Q: The target is a PPC domain-containing protein from Holophagaceae.

Target sequence: MEKVWSRECVTGRRFILKIQPGARIVPTLLDFCSAQNITFASMVSGIGSVRDVEFKDIQTGAHLPLTEPRTRKHRVEGPLEMLGLSGNIAPGADKKLGTQFYILASKAGGEVVGGALVDAEVFATCEIVLAEYLVTGIERYHSASSGVDTLFFEER

Starting minibinder: GLEIVKAFTDNGRLVPKITKSSFSKKQIEKMEDALKIYGKEHPVVSVDVKDKKGQNLHVLVRKA

Here is the predicted structure of the unmutated complex.
């Protein structure tokens, strides 16, 4: 088994954007990417404040596949400082774009929570930098063996 | 039903001309079981099986 699957790609456009208060981050970014004809992008940075944050984490002692109850979904009402948002946007089934994001957010007093982002609502502001990559043959599908959405690489 | 969308080797190579007849009944059942568990939220699911040479394949499946 190959330890690394890789694809060299050419950089595309860079986007600096602000998501307005009250908007939901995941669907808003997907709509933006679709409108811009982006097919693959990485999250260079994401900061701001959020509320109604849902994320998943891996439970102690979990084995693959990472399905319930080996992962759990959490909801934190907030508001929280969004200290970071990472991940990428890639096509999946039928070329439909999807996100795989991870969030770090702080509660009052500085406790940090986070995990695999389901979604969050922007509280005061959300400032995002996206990097587009001009690449084909990289798609995300749900893997039954791992229980997560992951990238698959077509040979060109 | 069950549709085979595509399949990849462990090094990411696309396997040409792959259909349900490429797999045993037990392997098809594994794919159907995966779609039962994951197919409501995930229209396409990757299932790991071995070919007759023992090579791991990542088989993408959907409900027909």
């Amino acid at each position: 088994m190959e330890k690394v699957w890789s694809r060299e790609c050419v950089t595309g456009r860079r986007f600096i954007l602000k998501i307005q208060p009250g908007a939901r981050i995941v669907p808003t970014l997907l709509d933006f990417c679709s409108a811009q004809n982006i097919t693959f992008a990485s999250m260079v940075s994401g900061i701001g404040s959020v509320r109604d944050v849902e994320f998943k984490d891996i439970q102690t002692g979990a084995h693959l596949p990472l399905t319930e109850p080996r992962t759990r979904k959490h909801r934190v009402e907030g508001p929280l400082e969004m200290l970071g948002l990472s991940g990428n946007i890639a096509p999946g089934a039928d070329k439909k774009l999807g996100t795989q994001f991870y969030i770090l957010a702080s509660k009052a007093g500085g406790e940090v929570v986070g995990g695999a982002l389901v979604d969050a609502e922007v509280f005061a502001t959300c400032e995002i930098v996206l990097a587009e990559y001009l690449v084909t043959g990289i798609e995300r599908y749900h893997s039954a063996s791992s229980g997560v959405d992951t990238l698959f690489f077509e040979e060109r | 039903g069950l549709e085979i969308v595509k399949a990849f080797t462990d090094n990411g190579r696309l396997v040409p001309k792959i259909t349900k007849s490429s797999f045993s009944k037990k392997q098809i059942e594994k794919m159907e079981d995966a779609l039962k568990i994951y197919g409501k939220e995930h229209p396409v699911v990757s299932v790991d099986v071995k070919d007759k040479k023992g090579q791991n394949l990542h088989v993408l499946v959907r409900k027909a």

A: All structures and binding outcomes here are computer predictions, not measurements.

Q: The first trial makes T9→S and Y38→F in the binder. T9, on strand 1, only grazes the target's W5, while Y38, on the helix, packs against the target's T67, H142 and A144. True or false: the pair costs some predicted binding.

A: False; predicted binding is about the same, so the starting design remains the template, the best design so far. Both new residues keep the old contacts, which suggests that the tyrosine's hydroxyl adds little in this setting.

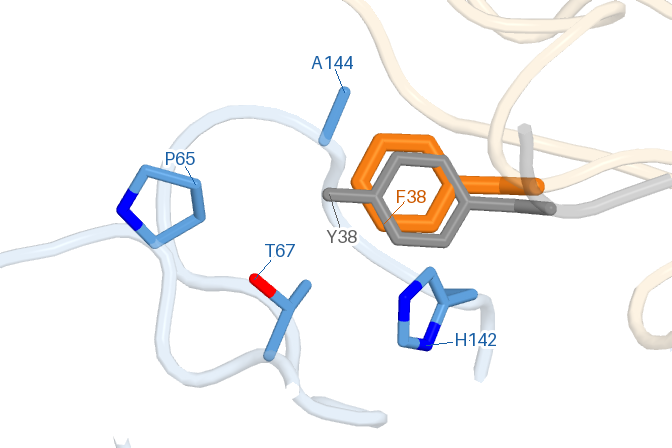
Binder edit Y38→F, with the old side chain gray, the new one orange, and target residues P65, T67, H142 and A144 blue. Dashes in these pictures mark polar contacts in a single prediction; the discussion ignores those that don't recur across predictions.

Q: The binder's S46, on strand 2, forms backbone hydrogen bonds with the target's H142 and A144 and lies against its F152. Does S46→Y give better affinity than the template?

A: No, predicted affinity is poorer, and serine stays. The variant has no reliable placement on the target. Perhaps the large ring cannot fit while the two backbones stay paired.

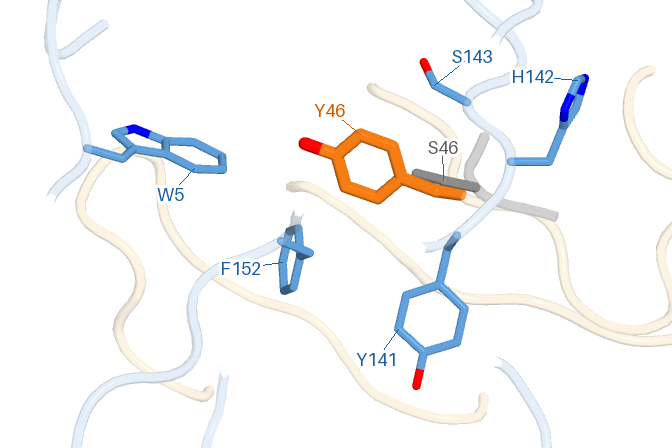
Binder edit S46→Y, with target residues W5, Y141, H142, S143 and F152.

Q: On binder strand 3, L60 rests against the target's Y141. Does L60→F reduce affinity?

A: No, predicted affinity seems steady, and the template keeps leucine. Phenylalanine reaches the target's F152 as well as Y141, while the binder's K6 gains contact with Y141 but loses a salt bridge to the target's E154. Either hydrophobic side chain appears to suit this aromatic patch.

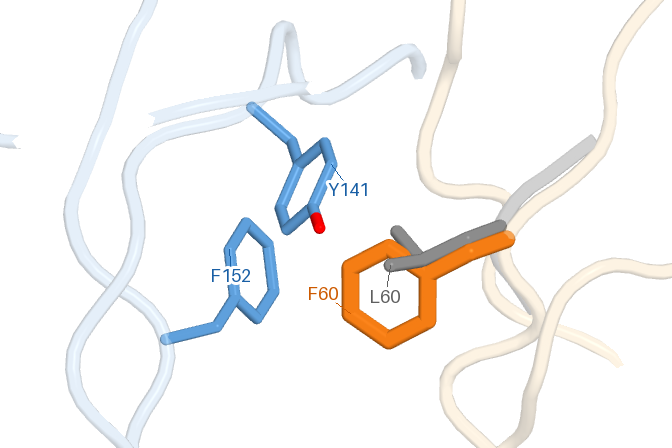
Binder edit L60→F, with target residues Y141 and F152.

Q: The binder's V47, on strand 2, just brushes the target's A144. Rank V47→T against the template: which binds more strongly?

A: The template is predicted to, so valine stays. The variant's position is uncertain, and so faint a contact doesn't explain the loss. A polar hydroxyl might disturb the binder's own packing.

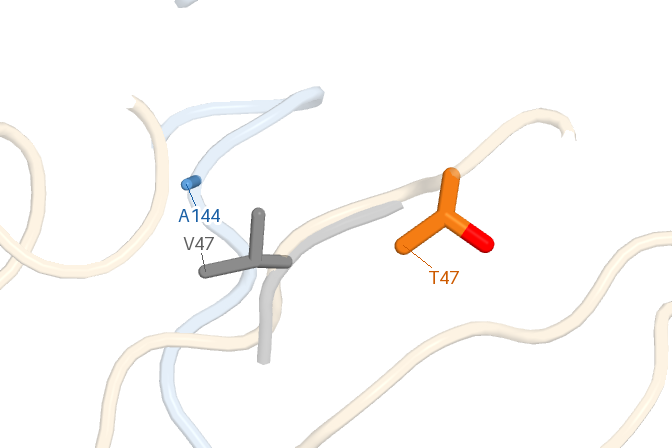
Binder edit V47→T, laid onto the earlier design's pose, with target residue A144.

Q: Also on strand 2, the binder's V45 skims the target's H142 and A144, and binder D48 touches and hydrogen-bonds to target S145. V45→W with D48→H: keep or toss?

A: Toss; predicted binding worsens, and no dependable bound structure emerges. Tryptophan may crowd the paired strands, or histidine may lose the hydrogen bond, but the effects can't be separated.

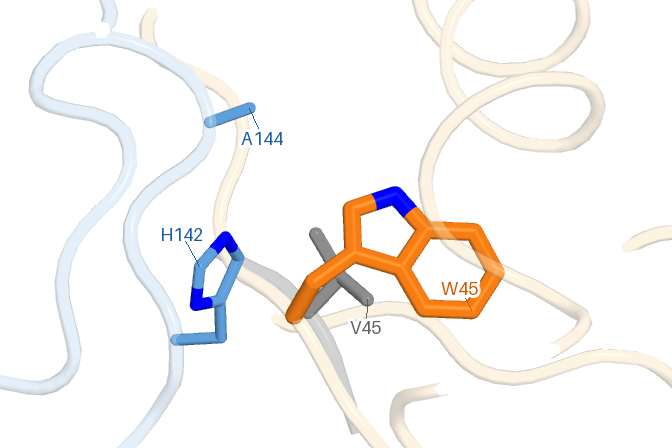
Binder edit V45→W, with target residues H142 and A144.

Q: The binder's Y38 sits against the target's T67, H142 and A144. True or false: Y38→W costs some binding.

A: False; it gains predicted binding and becomes the template. Tryptophan keeps those contacts and adds the target's G147, though the binder's R13 eases away from target E155. The broader ring probably covers this patch more fully.

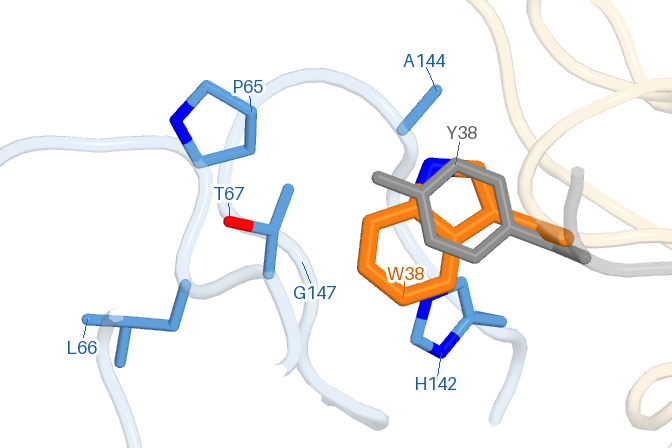
Binder edit Y38→W, with target residues P65, L66, T67, H142, A144 and G147.

Q: D10, in the binder's loop after strand 1, lies against the target's M1 and W5. Does D10→Y improve affinity over the template?

A: No, computed affinity is poorer, so aspartate stays. Tyrosine makes a backbone hydrogen bond to the target's W5, and the binder's N11 meets target E2, but the old packing against M1 and W5 is gone. That loss may outweigh the gains.

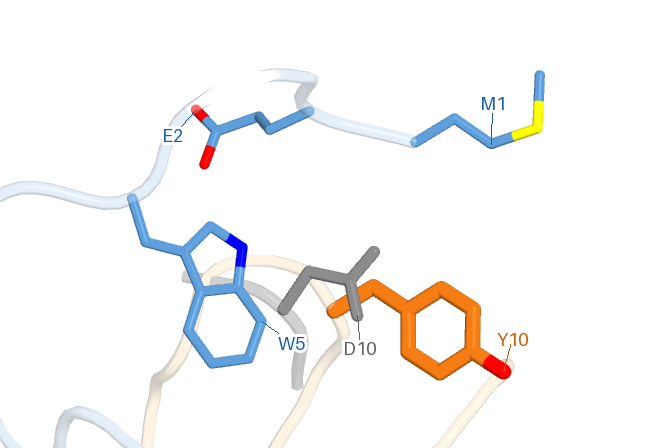
Binder edit D10→Y, with target residues M1, E2 and W5.

Q: In that loop the binder's R13 now hardly reaches the target's E155, while binder L60 still rests on target Y141. Does R13→F with L60→E reduce affinity?

A: Yes, predicted affinity falls sharply, and both edits are dropped. No trustworthy pose shows why. Glutamate would put a charge where leucine covers an aromatic ring, which is plausibly costly, but the loop edit may contribute too.

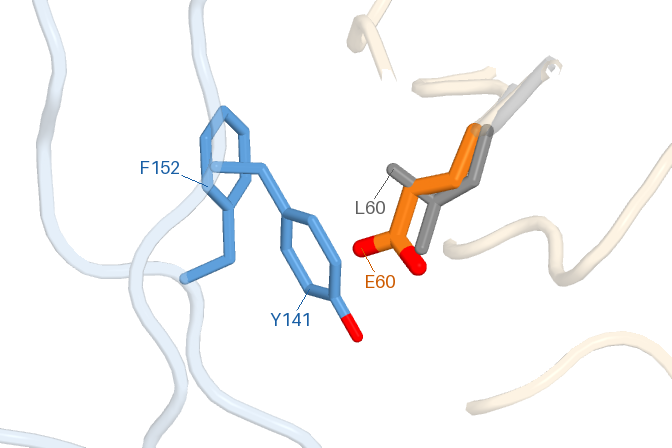
Binder edit L60→E, with target residues Y141 and F152.

Q: Take binder edit R13→Y alone, replacing that light touch on the target's E155. Which binds more strongly, variant or template?

A: The template is expected to, and it stands. The variant can't be placed with confidence. Losing a positive charge near the target's acidic E154 and E155 may matter, or a large ring may suit this loop poorly.

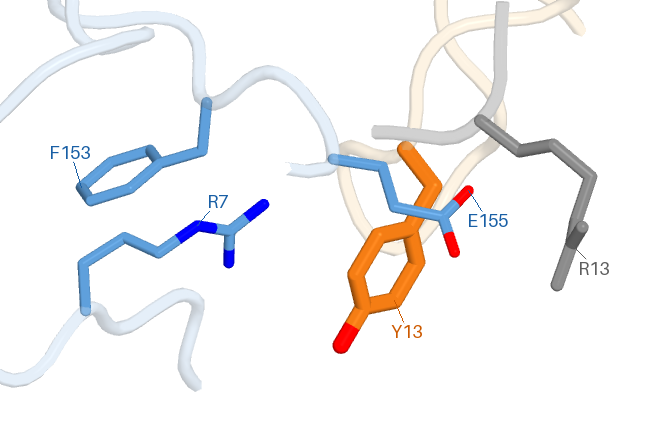
Binder edit R13→Y, with target residues R7, F153 and E155.

Q: The binder's K6, on strand 1, forms salt bridges with the target's E139 and E154, and binder loop residue P43 grazes target A93. Keep or toss K6→V with P43→M?

A: Toss; modelled binding is far worse, with no clear bound arrangement. Valine cannot form those salt bridges, and replacing proline may loosen the loop, so either edit could be responsible.

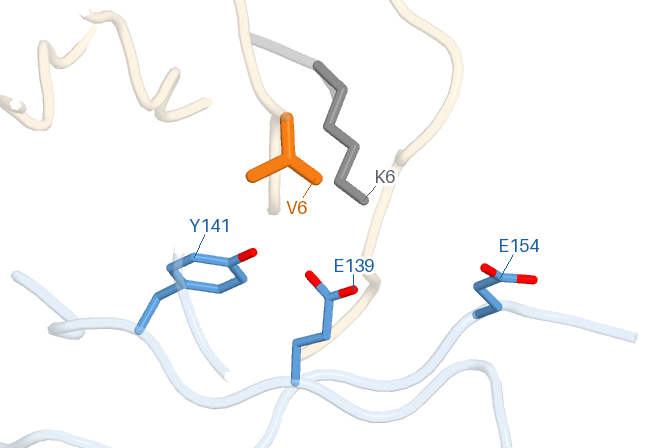
Binder edit K6→V, with target residues E139, Y141 and E154.

Q: In this template, binder V45 packs against the target's A144, and binder H58, on strand 3, against the target's W5 and F152. True or false: V45→A with H58→D costs binding.

A: True, much predicted binding is lost, and the template is unchanged. The new contacts are uncertain. Alanine offers less packing surface and aspartate puts a charge beside aromatic rings, so both are plausible causes.

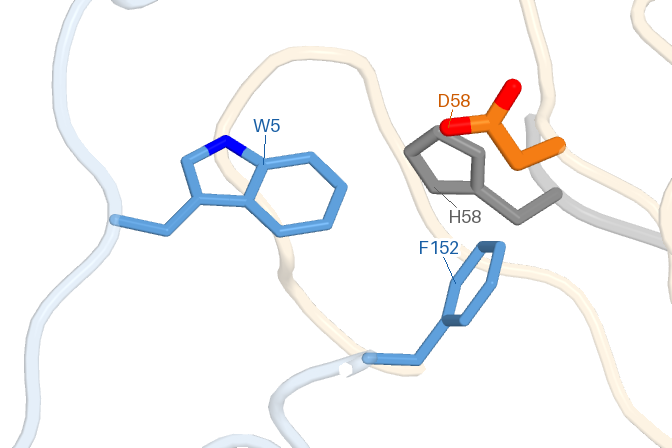
Binder edit H58→D, with target residues W5 and F152.

Q: The binder's W38 covers the target's T67, H142, A144 and G147, and binder loop residue H42 touches and hydrogen-bonds to that same H142. Does W38→Y with H42→Y give better affinity?

A: No, predicted affinity is poorer, and neither edit is adopted. There is no reliable pose to inspect. Undoing the earlier tryptophan gain could be enough to explain it, though losing the histidine's hydrogen bond may also count.

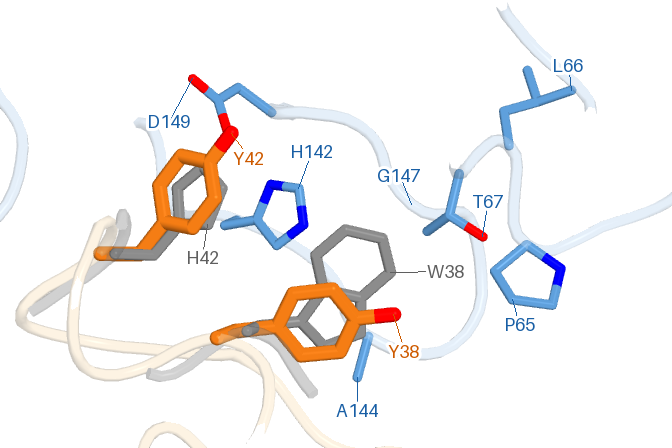
Binder edits W38→Y and H42→Y, with target residues including T67, H142, A144, G147 and D149.

Q: Now the same W38→Y comes with S46→L, where the binder's serine pairs with the backbone of target H142 and A144 and touches F152. Does this reduce affinity?

A: No, predicted affinity seems to increase, and this becomes the template. Leucine keeps the backbone bonds and packs against both Y141 and F152 of the target. The binder's Y38 retains tryptophan's contacts and hydrogen-bonds to the backbone of target A144. Meanwhile, binder K6 loses both salt bridges and nears the target's like-charged K95, and binder V44 leaves target Y141.

This design differs from the start only by S46→L, so leucine earns the credit for the gain over the start. It probably fills a hydrophobic space that serine underfills and tyrosine overcrowds.

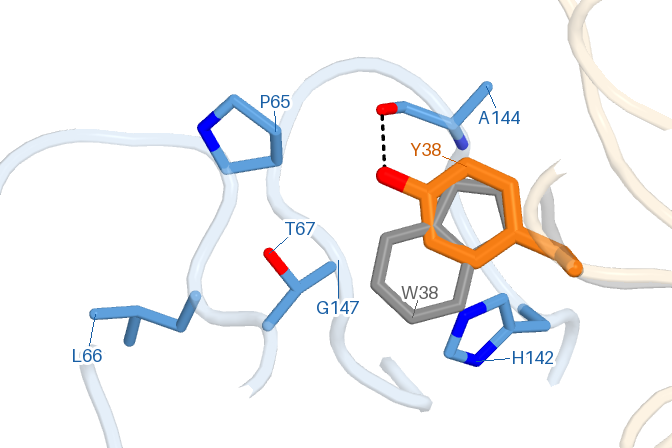
Binder edit W38→Y, with target residues P65, L66, T67, H142, A144 and G147.

Q: In the binder's loop, G12 makes a backbone hydrogen bond with the target's E155, which binder R13 only brushes. How does G12→R with R13→H rank against the template?

A: The variant is predicted to bind far more strongly and becomes the template. R12 keeps the backbone bond, forms salt bridges with the target's E2 and E155, lies against its W5, F152, F153 and E155, and hydrogen-bonds to the F153 backbone. H13 touches E155 and bonds to its backbone, and binder K6 regains its salt bridge with target E139.

Arginine seems well matched here, with a long stem for the aromatic rings and a charged tip for the acids, but its share of the gain isn't isolated from histidine's.

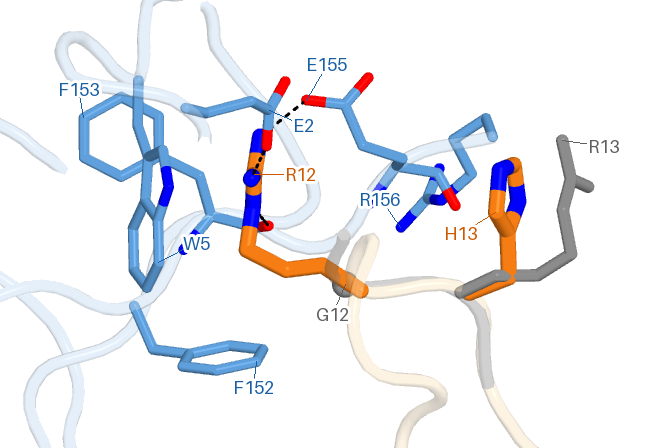
Binder edits G12→R and R13→H, with target residues E2, W5, F152, F153, E155 and R156.

Q: On the binder's helix, A34 scarcely meets the target's A144, while Y38 bonds to that residue's backbone and covers target T67, H142, A144 and G147. A34→L with Y38→F: keep or toss?

A: Toss; predicted binding worsens. Leucine packs against the target's A144 and phenylalanine reaches its P65, but the hydrogen bond and the G147 contact disappear. Y38→F is tolerated in the first trial, where that bond is absent, so the hydroxyl may matter more now. Leucine could also be displacing the ring.

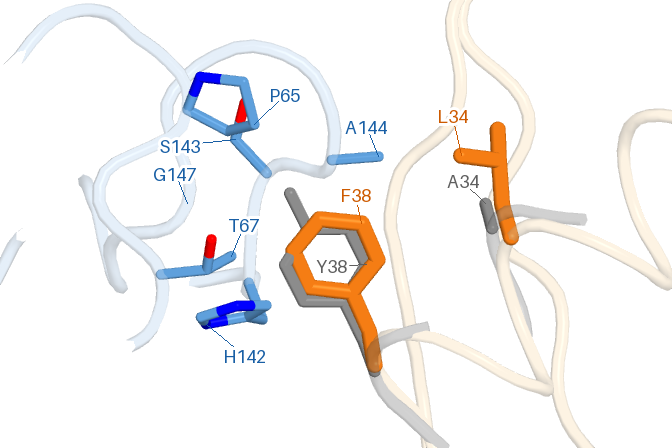
Binder edits Y38→F and A34→L, with target residues P65, T67, H142, S143, A144 and G147.

Q: The binder's R12 bridges the target's E2 and E155 amid its aromatic rings, and binder Y38 covers the patch around target H142 and A144. True or false: R12→K with Y38→R costs binding.

A: True, predicted binding drops steeply, and the template holds. The variant has no convincing placement. Lysine keeps the charge but lacks arginine's flat, multiply bonding tip, and arginine at 38 gives up the aromatic ring; either could underlie the loss.

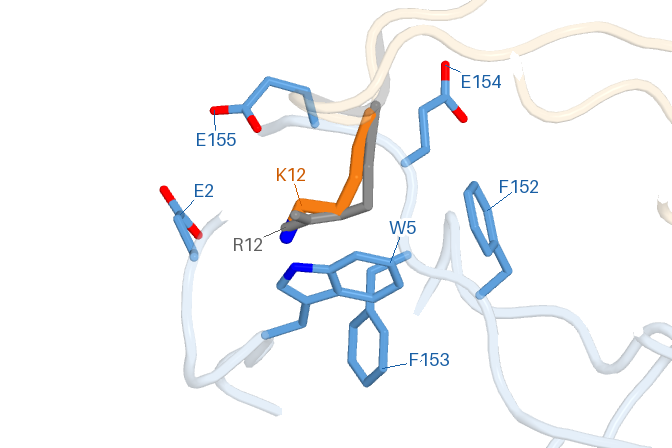
Binder edit R12→K, with target residues E2, W5, F152, F153, E154 and E155.

Q: Which design is best overall?

A: The one carrying G12→R, R13→H and S46→L. It is predicted to bind far better than the start, with a confidently modelled interface.

Final sequence: GLEIVKAFTDNRHLVPKITKSSFSKKQIEKMEDALKIYGKEHPVVLVDVKDKKGQNLHVLVRKA

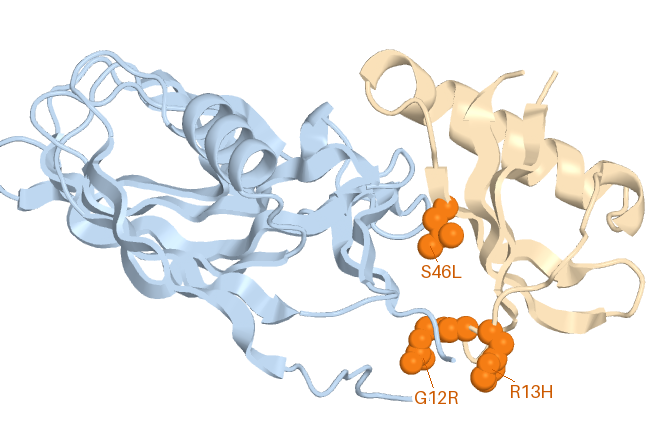
The whole final complex, with the target pale blue, the binder pale orange, and side chains that differ from the start as orange spheres.

Q: What does this target want from a binder?

A: The predictions favor a strand that pairs with the backbone of the target's H142 and A144, with a medium-sized hydrophobic residue, leucine, at binder position 46 against target Y141 and F152. The binder's F8, H58 and L60 also cover that aromatic patch, and phenylalanine serves about equally at 60.

In the binder's loop, they favor arginine at 12 together with histidine at 13, engaging the target's E2, E155 and nearby rings, with binder K6 on the adjoining strand facing target E139. Binder position 38 suits an aromatic ring: tryptophan is preferred alongside S46 but untested alongside L46, where tyrosine bonds to the target's backbone. The binder's H42, V44 and V45 complete the interface against target H142, A93 and A144, respectively.

The predictions disfavor tyrosine at binder positions 10, 13 and 46, and threonine at 47. Less certainly, because the evidence comes from paired edits, they argue against acids at 58 or 60, tryptophan or alanine at 45, and giving up K6, R12 or the ring at 38.